# Antibody variants against the DUF1858 domain-containing protein from Saccharibacillus

Target sequence: MGKKIDLNRSVHELVGEEPEVATILFALGFKKIVEPSMLETMGKFMTPLKGAKMKRIDPEKMRQAFEAHGYEVESK

Starting Fv, numbered sequentially along each chain: VH: QITLKESGPTLVKPTQTLTLTCTVSGFSLTTSIMHWIRQPPGKALEWLGVIIYDGLTVYNAAFMSRLTITKDNSKNQVVLTMNNMDPVDTATYYCARQPGRRSSQLYWGQGTLVTVSS VL: DIQMTQSPSSLSASVGDRVTITCKASQDIRKYLAWYQQKPGKAPKLLIYDASSRFTGVPDRFSGSGYGTDFTFTISSLQPEDIATYFCQQLYTPPFTFGQGTKLEIK

Modelled complex:
């Protein structure tokens, strides 16, 4: 069973618990939000799914990236 | 058994392109974050970049204009390409594996020294 | 980018001494700091991850502590085989930057 991740949680919370989340998000095109200064400010309000919507990144592509790294993406 | 081995030329002339191959075994590239890191002689380690999942990459901004990282999951290879080499790029080059769930732990290859000289 | 500053840059100590090396991050990296030992001609060897967790097979004399920006690496009783250069690395956000290193010598 893979480690569960909720992509509706803030980027700040997710990265603080699992820093590989920052690397995955950076690689998916979320470079700005995972920069240290932005992570500690706007990262508390941004979520991966909100970010995907804003950048027009397919949420399924995001889900697949996390699944490839051993996460079970929660659907709520 | 997990292994990582860097291979490629040991001597490169200025302006030439460096290509290094990291050959891996004992784990899947499809679920690992693969790093390239270098160390100039007597100097600090420099992080170059990573490649993940389906070939997505993150590069150190200082190198991104010259740096490409690719991989071939079926051949168990990760490839570093660095254009326009200069004598200051002389360094030992390492590939390293970051297992997905062990994000603060890197497993290093043995490294390969690349000398850039006329 | 998060800058990692190590001190001292070199130090000399006797067998049996307690050795302390520090690493300061320019921004909060929580616990996501690793310490490495590197001997000449060899790849870095992971000693400590997540600031304080000892990697498998690493002797008990090696320890780490800290959270946020200030981190300490300690060798409780220096052994002759501990001659090496020691580095910290932050693994919080890319780029995953390294300290400049501390060269440890035996008197």
């Amino acid at each position: 069973m893979g480690k569960k991740i909720d992509l509706n949680r803030s980027v700040h919370e997710l990265v603080g618990e699992e820093p590989e989340v920052a690397t995955i998000l950076f690689a998916l095109g979320f470079k700005k939000i995972v920069e240290p200064s932005m992570l500690e400010t706007m990262g508390k309000f941004m979520t991966p799914l909100k970010g995907a919507k804003m950048k027009r990144i397919d949420p399924e592509k995001m889900r697949q990236a996390f699944e490839a790294h051993g996460y079970e993406v929660e659907s709520k | 058994q997990i292994t990582l081995k860097e291979s490629g030329p040991t001597l490169v002339k200025p302006t030439q392109t460096l290509t290094l191959t990291c050959t891996v075994s004992g784990f899947s590239l499809t679920t690992s974050i693969m790093h390239w890191i270098r160390q100039p002689p007597g100097k600090a380690l420099e992080w170059l970049g990573v490649i993940i999942y389906d070939g997505l990459t993150v590069y150190n901004a200082a190198f991104m204009s010259r740096l490409t990282i690719t991989k071939d999951n079926s051949k168990n290879q990760v490839v570093l390409t660095m254009n326009n080499m200069d004598p200051v790029d002389t360094a030992t080059y390492y590939c390293a594996r970051q297992p997905g769930r062990r994000s603060s732990q890197l497993y290093w290859g043995q490294g390969t020294l690349v000398t850039v000289s006329s | 980018d998060i800058q990692m500053t190590q001190s001292p840059s070199s130090l000399s100590a006797s067998v049996g001494d307690r050795v302390t090396i520090t690493c300061k991050a320019s921004q909060d990296i929580r616990k996501y700091l690793a310490w490495y030992q590197q001997k000449p001609g060899k790849a870095p060897k992971l000693l400590i991850y997540d600031a304080s967790s000892r990697f498998t097979g690493v002797p008990d004399r090696f320890s780490g502590s800290g959270y946020g920006t200030d981190f300490t690496f300690t060798i409780s009783s220096l052994q002759p085989e501990d001659i090496a250069t020691y580095f910290c690395q932050q693994l919080y956000t890319p780029p995953f930057t390294f300290g400049q290193g501390t060269k440890l010598e035996i008197k």

All structures and binding effects here are model predictions, and experiments might show otherwise.

## 1. Light p.Arg30Thr

What does a short polar side chain do at this CDR-L1 position?

It is predicted to impair binding. Light Arg30 hydrogen-bonds to target His12, rests against Gly16 and forms a salt bridge with Glu40. The mutant cannot be placed reliably on the target, plausibly because threonine lacks both the reach and the charge.

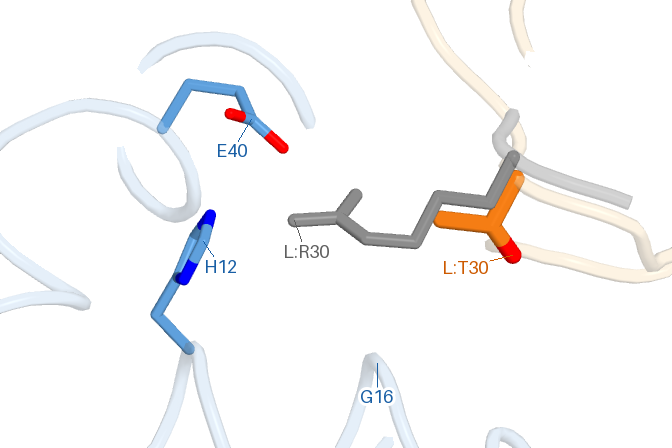
Light p.Arg30Thr overlaid on the earlier pose, with the old side chain gray, the new one orange, and target His12, Gly16 and Glu40 blue. In every panel, a dashed line is a polar contact in that particular model; only those that persist from model to model count as bonds in the text.

## 2. Light p.Tyr92Phe/p.Thr93His

How does CDR-L3 respond to phenylalanine and histidine side by side?

Predicted binding is weaker. Light Tyr92 lies against target Val15 and Leu39, and light Thr93 against target Ala22. The model finds no dependable pose for the mutant, so the missing tyrosine hydroxyl and the bulkier histidine both remain possible causes.

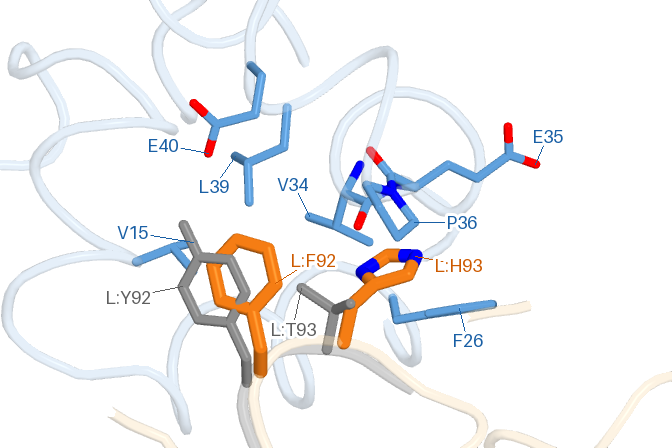
Light p.Tyr92Phe/p.Thr93His overlaid on the earlier pose, near target Val15, Pro36 and Leu39.

## 3. Heavy p.Ile52Asn

What follows when this CDR-H2 side chain turns polar?

The change is expected to hurt, and the starting design remains the running best. Heavy Ile52 contacts target Ile24, Ala27 and His69, whereas the mutant has no trustworthy pose. An amide probably sheds water at too high a cost on this largely nonpolar patch.

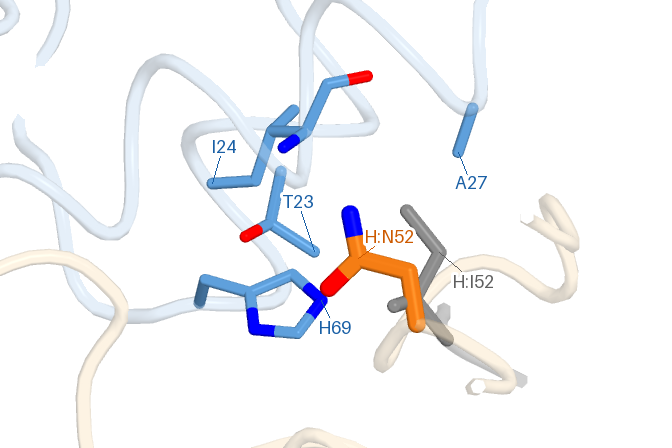
Heavy p.Ile52Asn overlaid on the earlier pose, near target Ile24, Ala27 and His69.

## 4. Heavy p.Gly100Pro

What happens when proline replaces glycine in CDR-H3?

Predicted binding is far stronger, and this mutant becomes the running best. Either residue only grazes target Glu20, but neighboring heavy Arg101 gains a salt bridge and a backbone hydrogen bond with that glutamate, plus contact with target Lys3. Proline restricts the backbone, so it may hold the loop where its neighbor can engage.

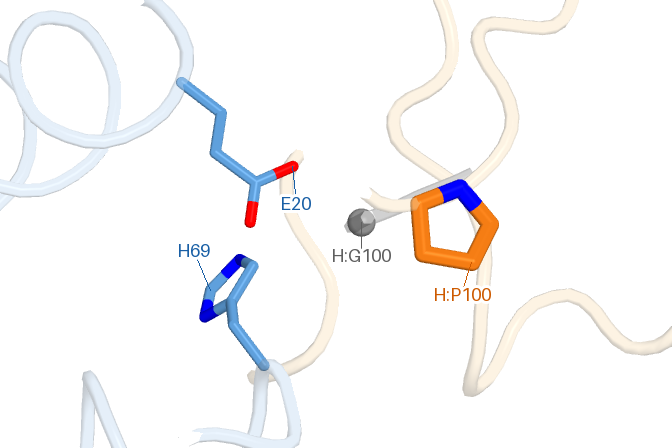
Heavy p.Gly100Pro with target Glu20 and His69.

## 5. Heavy p.Ile52Leu/p.Val58Ala

How does CDR-H2 fare with one nonpolar side chain reshaped and another shortened?

Predicted binding is about the same, so the pair is not kept. Heavy Leu52 retains target Ala27 and His69 and adds Ile24, while heavy Ala58 still meets target Phe26 and Ala27. Contacts gained and lost elsewhere may cancel out.

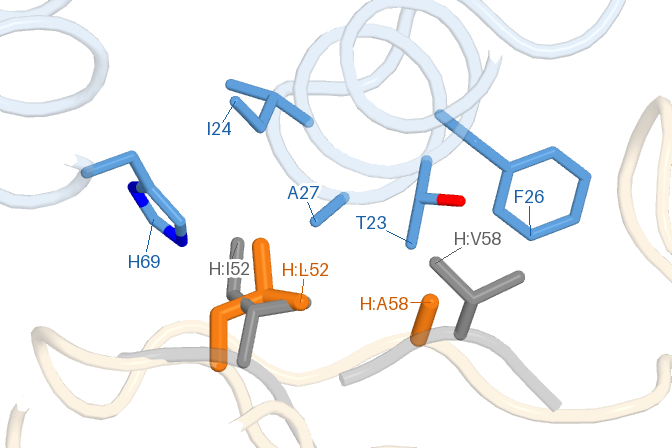
Heavy p.Ile52Leu/p.Val58Ala with target Ile24, Phe26, Ala27 and His69.

## 6. Heavy p.Ile52Leu/p.Tyr53Pro

What if the same leucine comes with a proline beside it?

The pair is predicted to improve binding and joins the running best. Heavy residue 52 trades target Ala27 for Thr23 while keeping His69. Heavy Pro53 preserves the tyrosine's packing against target Ala68 and His69, without its backbone hydrogen bond.

Heavy Ile33 and Asp54 gain contacts, although heavy Arg101 loses its salt bridge. CDR-H2 may sit more snugly, but neither change can take the credit alone.

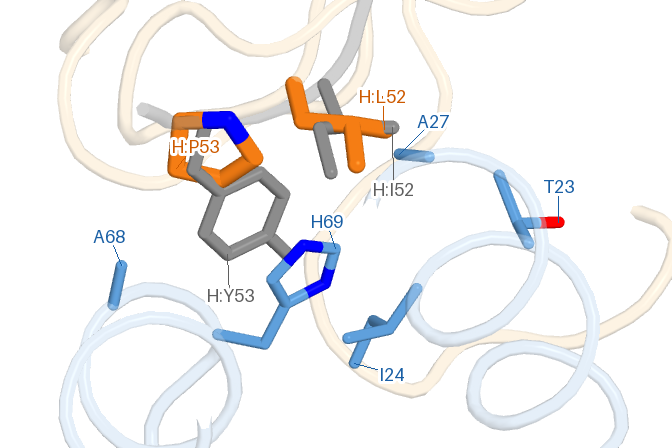
Heavy p.Ile52Leu/p.Tyr53Pro with target Thr23, Ala27, Ala68 and His69.

## 7. Heavy p.Arg102Ala/light p.Tyr92Asp

What comes of removing a positive charge from CDR-H3 and adding a negative one to CDR-L3?

The mutant is far less likely to bind, by the model. Heavy residue 102 only brushes target Glu20 in either form. Light Asp92 gives up the tyrosine's packing against target Val15 and Leu39, and heavy Arg101 loses contacts with target His69 and Gly70. A carboxylate probably suits the nonpolar patch poorly, though the lost arginine may also matter.

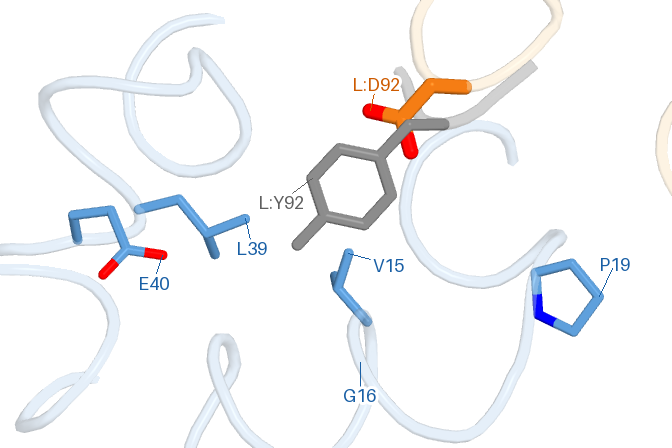
Light p.Tyr92Asp with target Val15, Pro19 and Leu39.

## 8. Heavy p.Thr30Val/p.Arg101Glu

How does valine in CDR-H1 combine with a charge reversal in CDR-H3?

The combination is computed to be highly unfavorable. Heavy residue 30 hardly reaches target Ala68 before or after. Heavy Arg101 makes backbone-mediated hydrogen bonds with target Glu20 and His69 and lies against Gly70 and Tyr71, whereas glutamate merely skims target Lys3. Repulsion from target Glu20 is a plausible contributor.

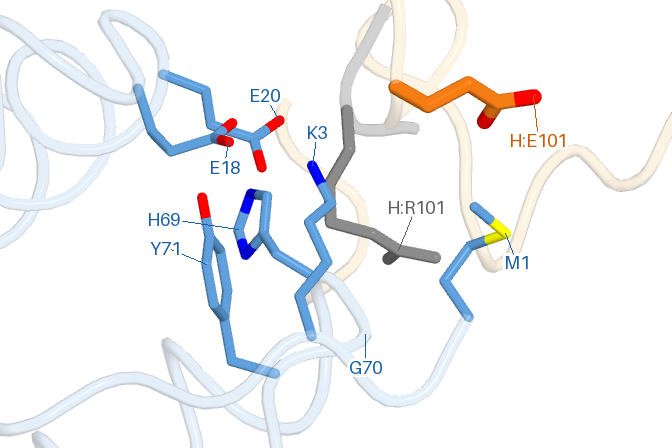
Heavy p.Arg101Glu with target Lys3, Glu20, His69, Gly70 and Tyr71.

## 9. Light p.Tyr92Met/p.Thr93Phe

What if the aromatic ring moves one place along CDR-L3?

Predicted binding weakens. Light Phe93 settles against target Val34, Pro36 and Leu39, which threonine scarcely reaches. Light Met92, however, makes only glancing contact with target Val15 and Leu39. The new packing apparently fails to make up for the tyrosine's.

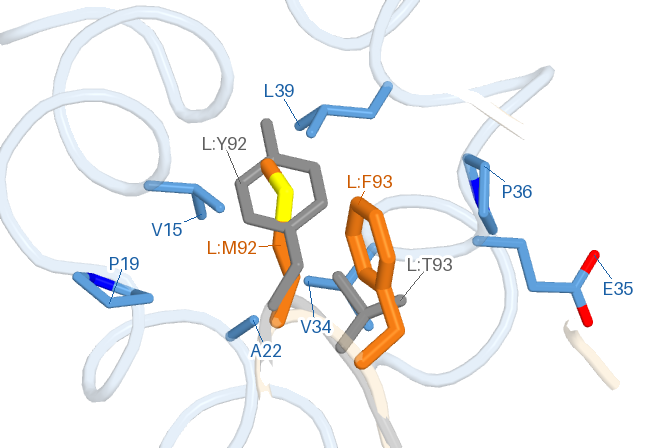
Light p.Tyr92Met/p.Thr93Phe with target Val15, Val34, Pro36 and Leu39.

## 10. Heavy p.Ile33Leu/p.Arg101Gln

What results from leucine in CDR-H1 and a neutral amide in CDR-H3?

The pair is expected to help, and both changes enter the running best. Heavy Leu33 contacts target Glu20 and His69, as isoleucine does. Heavy Gln101 keeps the arginine's hydrogen bonds and adds others to the backbone of target Lys3 and Gly70. An amide can both donate and accept, which may suit exposed backbone, but its effect is not separated from the leucine's.

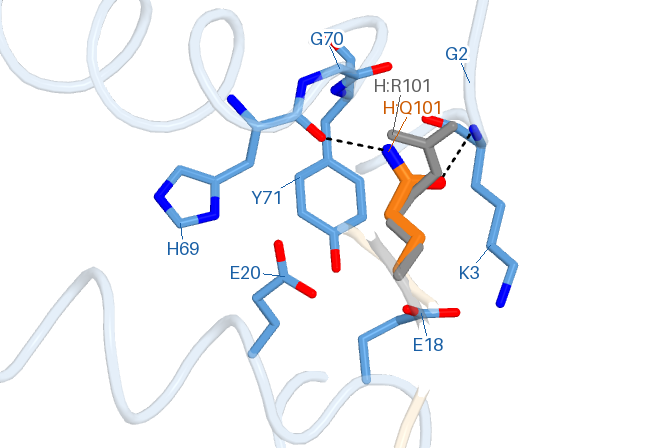
Heavy p.Arg101Gln with target Lys3, Glu20, His69, Gly70 and Tyr71.

## 11. Heavy p.Leu33Ala/light p.Tyr92Trp

How does a smaller CDR-H1 residue fare alongside a larger CDR-L3 ring?

The pair is predicted to impair binding severely. Heavy Ala33 loses the leucine's hold on target Glu20 and His69. Light Trp92 keeps target Val15 and Leu39 and adds Gly16 and Pro19, yet light Arg30 and Tyr32 lose hydrogen bonds to target His12 and Glu17, respectively. A gap left by alanine and crowding by tryptophan could both contribute.

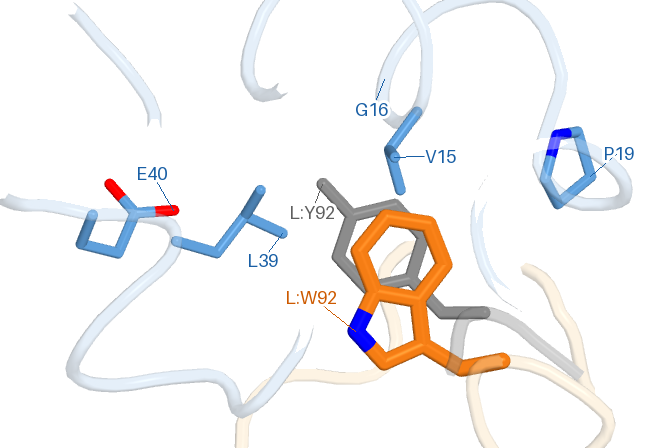
Light p.Tyr92Trp with target Val15, Gly16, Pro19 and Leu39.

## 12. Heavy p.Tyr59His/light p.Phe96Trp

What do ring substitutions in CDR-H2 and CDR-L3 bring?

They are computed to be unfavorable. Heavy residue 59 makes no lasting target contact in either form, while light Trp96 presses against target Thr23, which phenylalanine only grazes. Heavy Ser103 gains hydrogen bonds, but heavy Leu56, Pro100 and Gln101 lose contacts. These mixed shifts do not clearly explain the result.

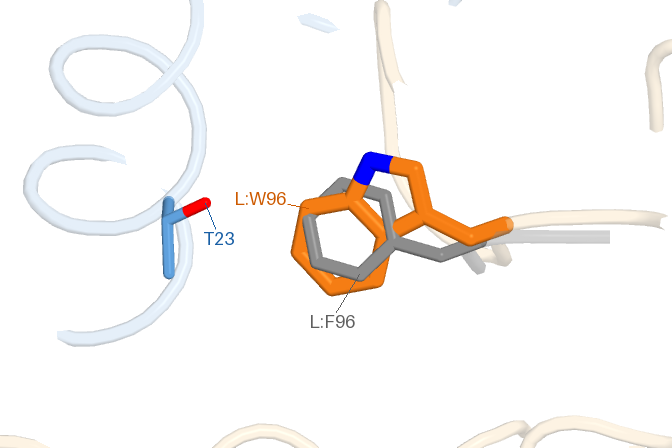
Light p.Phe96Trp with target Thr23.

## 13. Heavy p.Gln101Glu/p.Ser103Ile

How does CDR-H3 respond to an acid and a branched nonpolar residue?

Predicted binding is much weaker. In the running best, heavy Gln101 bonds to the backbone of target Lys3, His69 and Gly70, and heavy Ser103 rests on target Pro19. The mutant has no reliable pose. Glutamate's side chain cannot donate hydrogen bonds, which would also fit mutant 8, though isoleucine's bulk may share the blame.

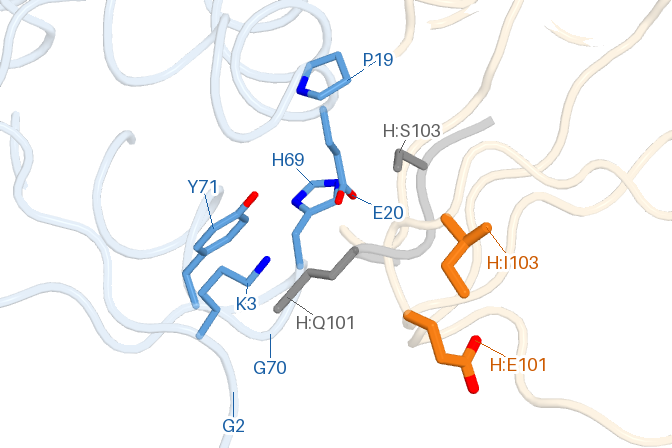
Heavy p.Gln101Glu/p.Ser103Ile overlaid on the earlier pose, near target Lys3, Pro19, Glu20 and His69.

## 14. Light p.Tyr92Arg

What does a positive charge do at this CDR-L3 position?

It makes the mutant less likely to bind, by the model. Light Arg92 forms a salt bridge with target Glu40 but abandons Val15 and Leu39, and light Tyr32 loses its hydrogen bond to target Glu17. Nonpolar packing seems worth more here than the added charge pair.

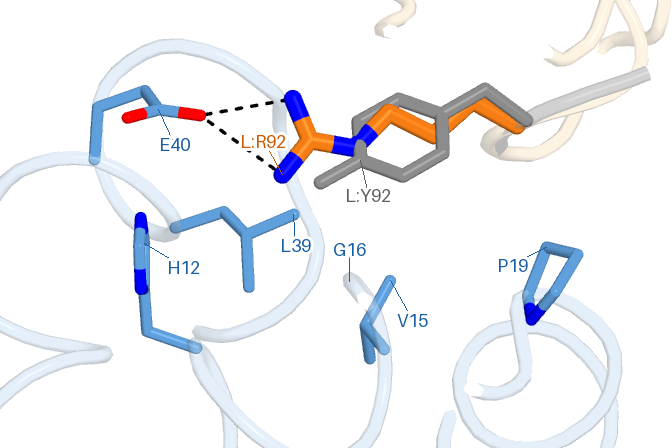
Light p.Tyr92Arg with target Val15, Leu39 and Glu40.

## 15. Heavy p.Pro100Leu/light p.Tyr92Leu

What happens with leucine in both CDR-H3 and CDR-L3?

Predicted binding is essentially unchanged, and the running best stands. Heavy Leu100 contacts target His69 as proline does, and light Leu92 keeps target Val15 but not Leu39. Heavy Gln101 loses its bond to target Lys3. Leucine may preserve enough nonpolar contact at both sites.

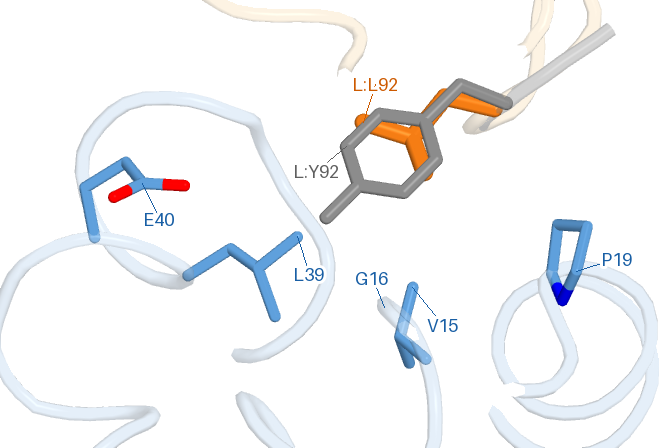
Light p.Tyr92Leu with target Val15 and Leu39.

## The final design and what the target wants

Mutant 10 is the overall best, with predicted binding far stronger than the starting design's. It carries heavy p.Ile33Leu/p.Ile52Leu/p.Tyr53Pro/p.Gly100Pro/p.Arg101Gln and an unchanged light chain, and its interface is modelled with confidence.

Final sequence: VH: QITLKESGPTLVKPTQTLTLTCTVSGFSLTTSLMHWIRQPPGKALEWLGVILPDGLTVYNAAFMSRLTITKDNSKNQVVLTMNNMDPVDTATYYCARQPPQRSSQLYWGQGTLVTVSS VL: DIQMTQSPSSLSASVGDRVTITCKASQDIRKYLAWYQQKPGKAPKLLIYDASSRFTGVPDRFSGSGYGTDFTFTISSLQPEDIATYFCQQLYTPPFTFGQGTKLEIK

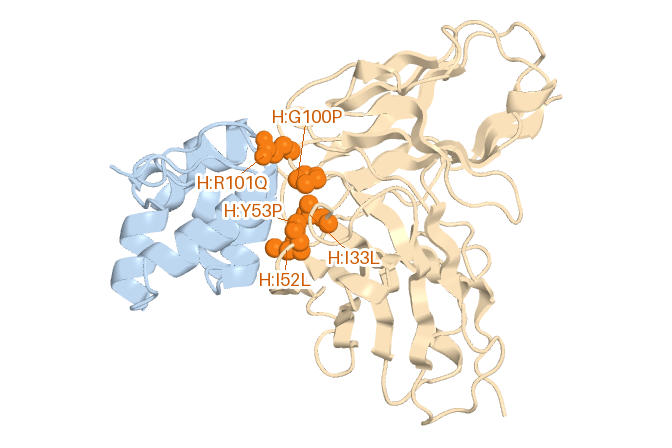
The final complex, with the target pale blue, the binder pale orange and side chains that differ from the start as orange spheres.

On the heavy chain, the predictions favor nonpolar side chains at 33, 52 and 53 around target His69, with Leu56 and Val58 covering target Phe26 to Leu28. They prefer proline to glycine at heavy 100, where leucine may also serve. At heavy 101 they favor a long hydrogen-bond donor, such as glutamine, facing the target's backbone.

On the light chain, they favor Arg30 beside target His12 and Glu40, and Tyr92 against target Val15 and Leu39. Light Tyr32, though never varied, supplies hydrogen bonds to the backbone of target Gly16 and Glu17.

Single changes argue against threonine at light 30, arginine at light 92 and asparagine at heavy 52. Paired changes argue, less conclusively, against acids at heavy 101 or light 92 and alanine at heavy 33. Above all, the predictions discourage adding a contact at the expense of the packing and hydrogen bonds that already carry the interface.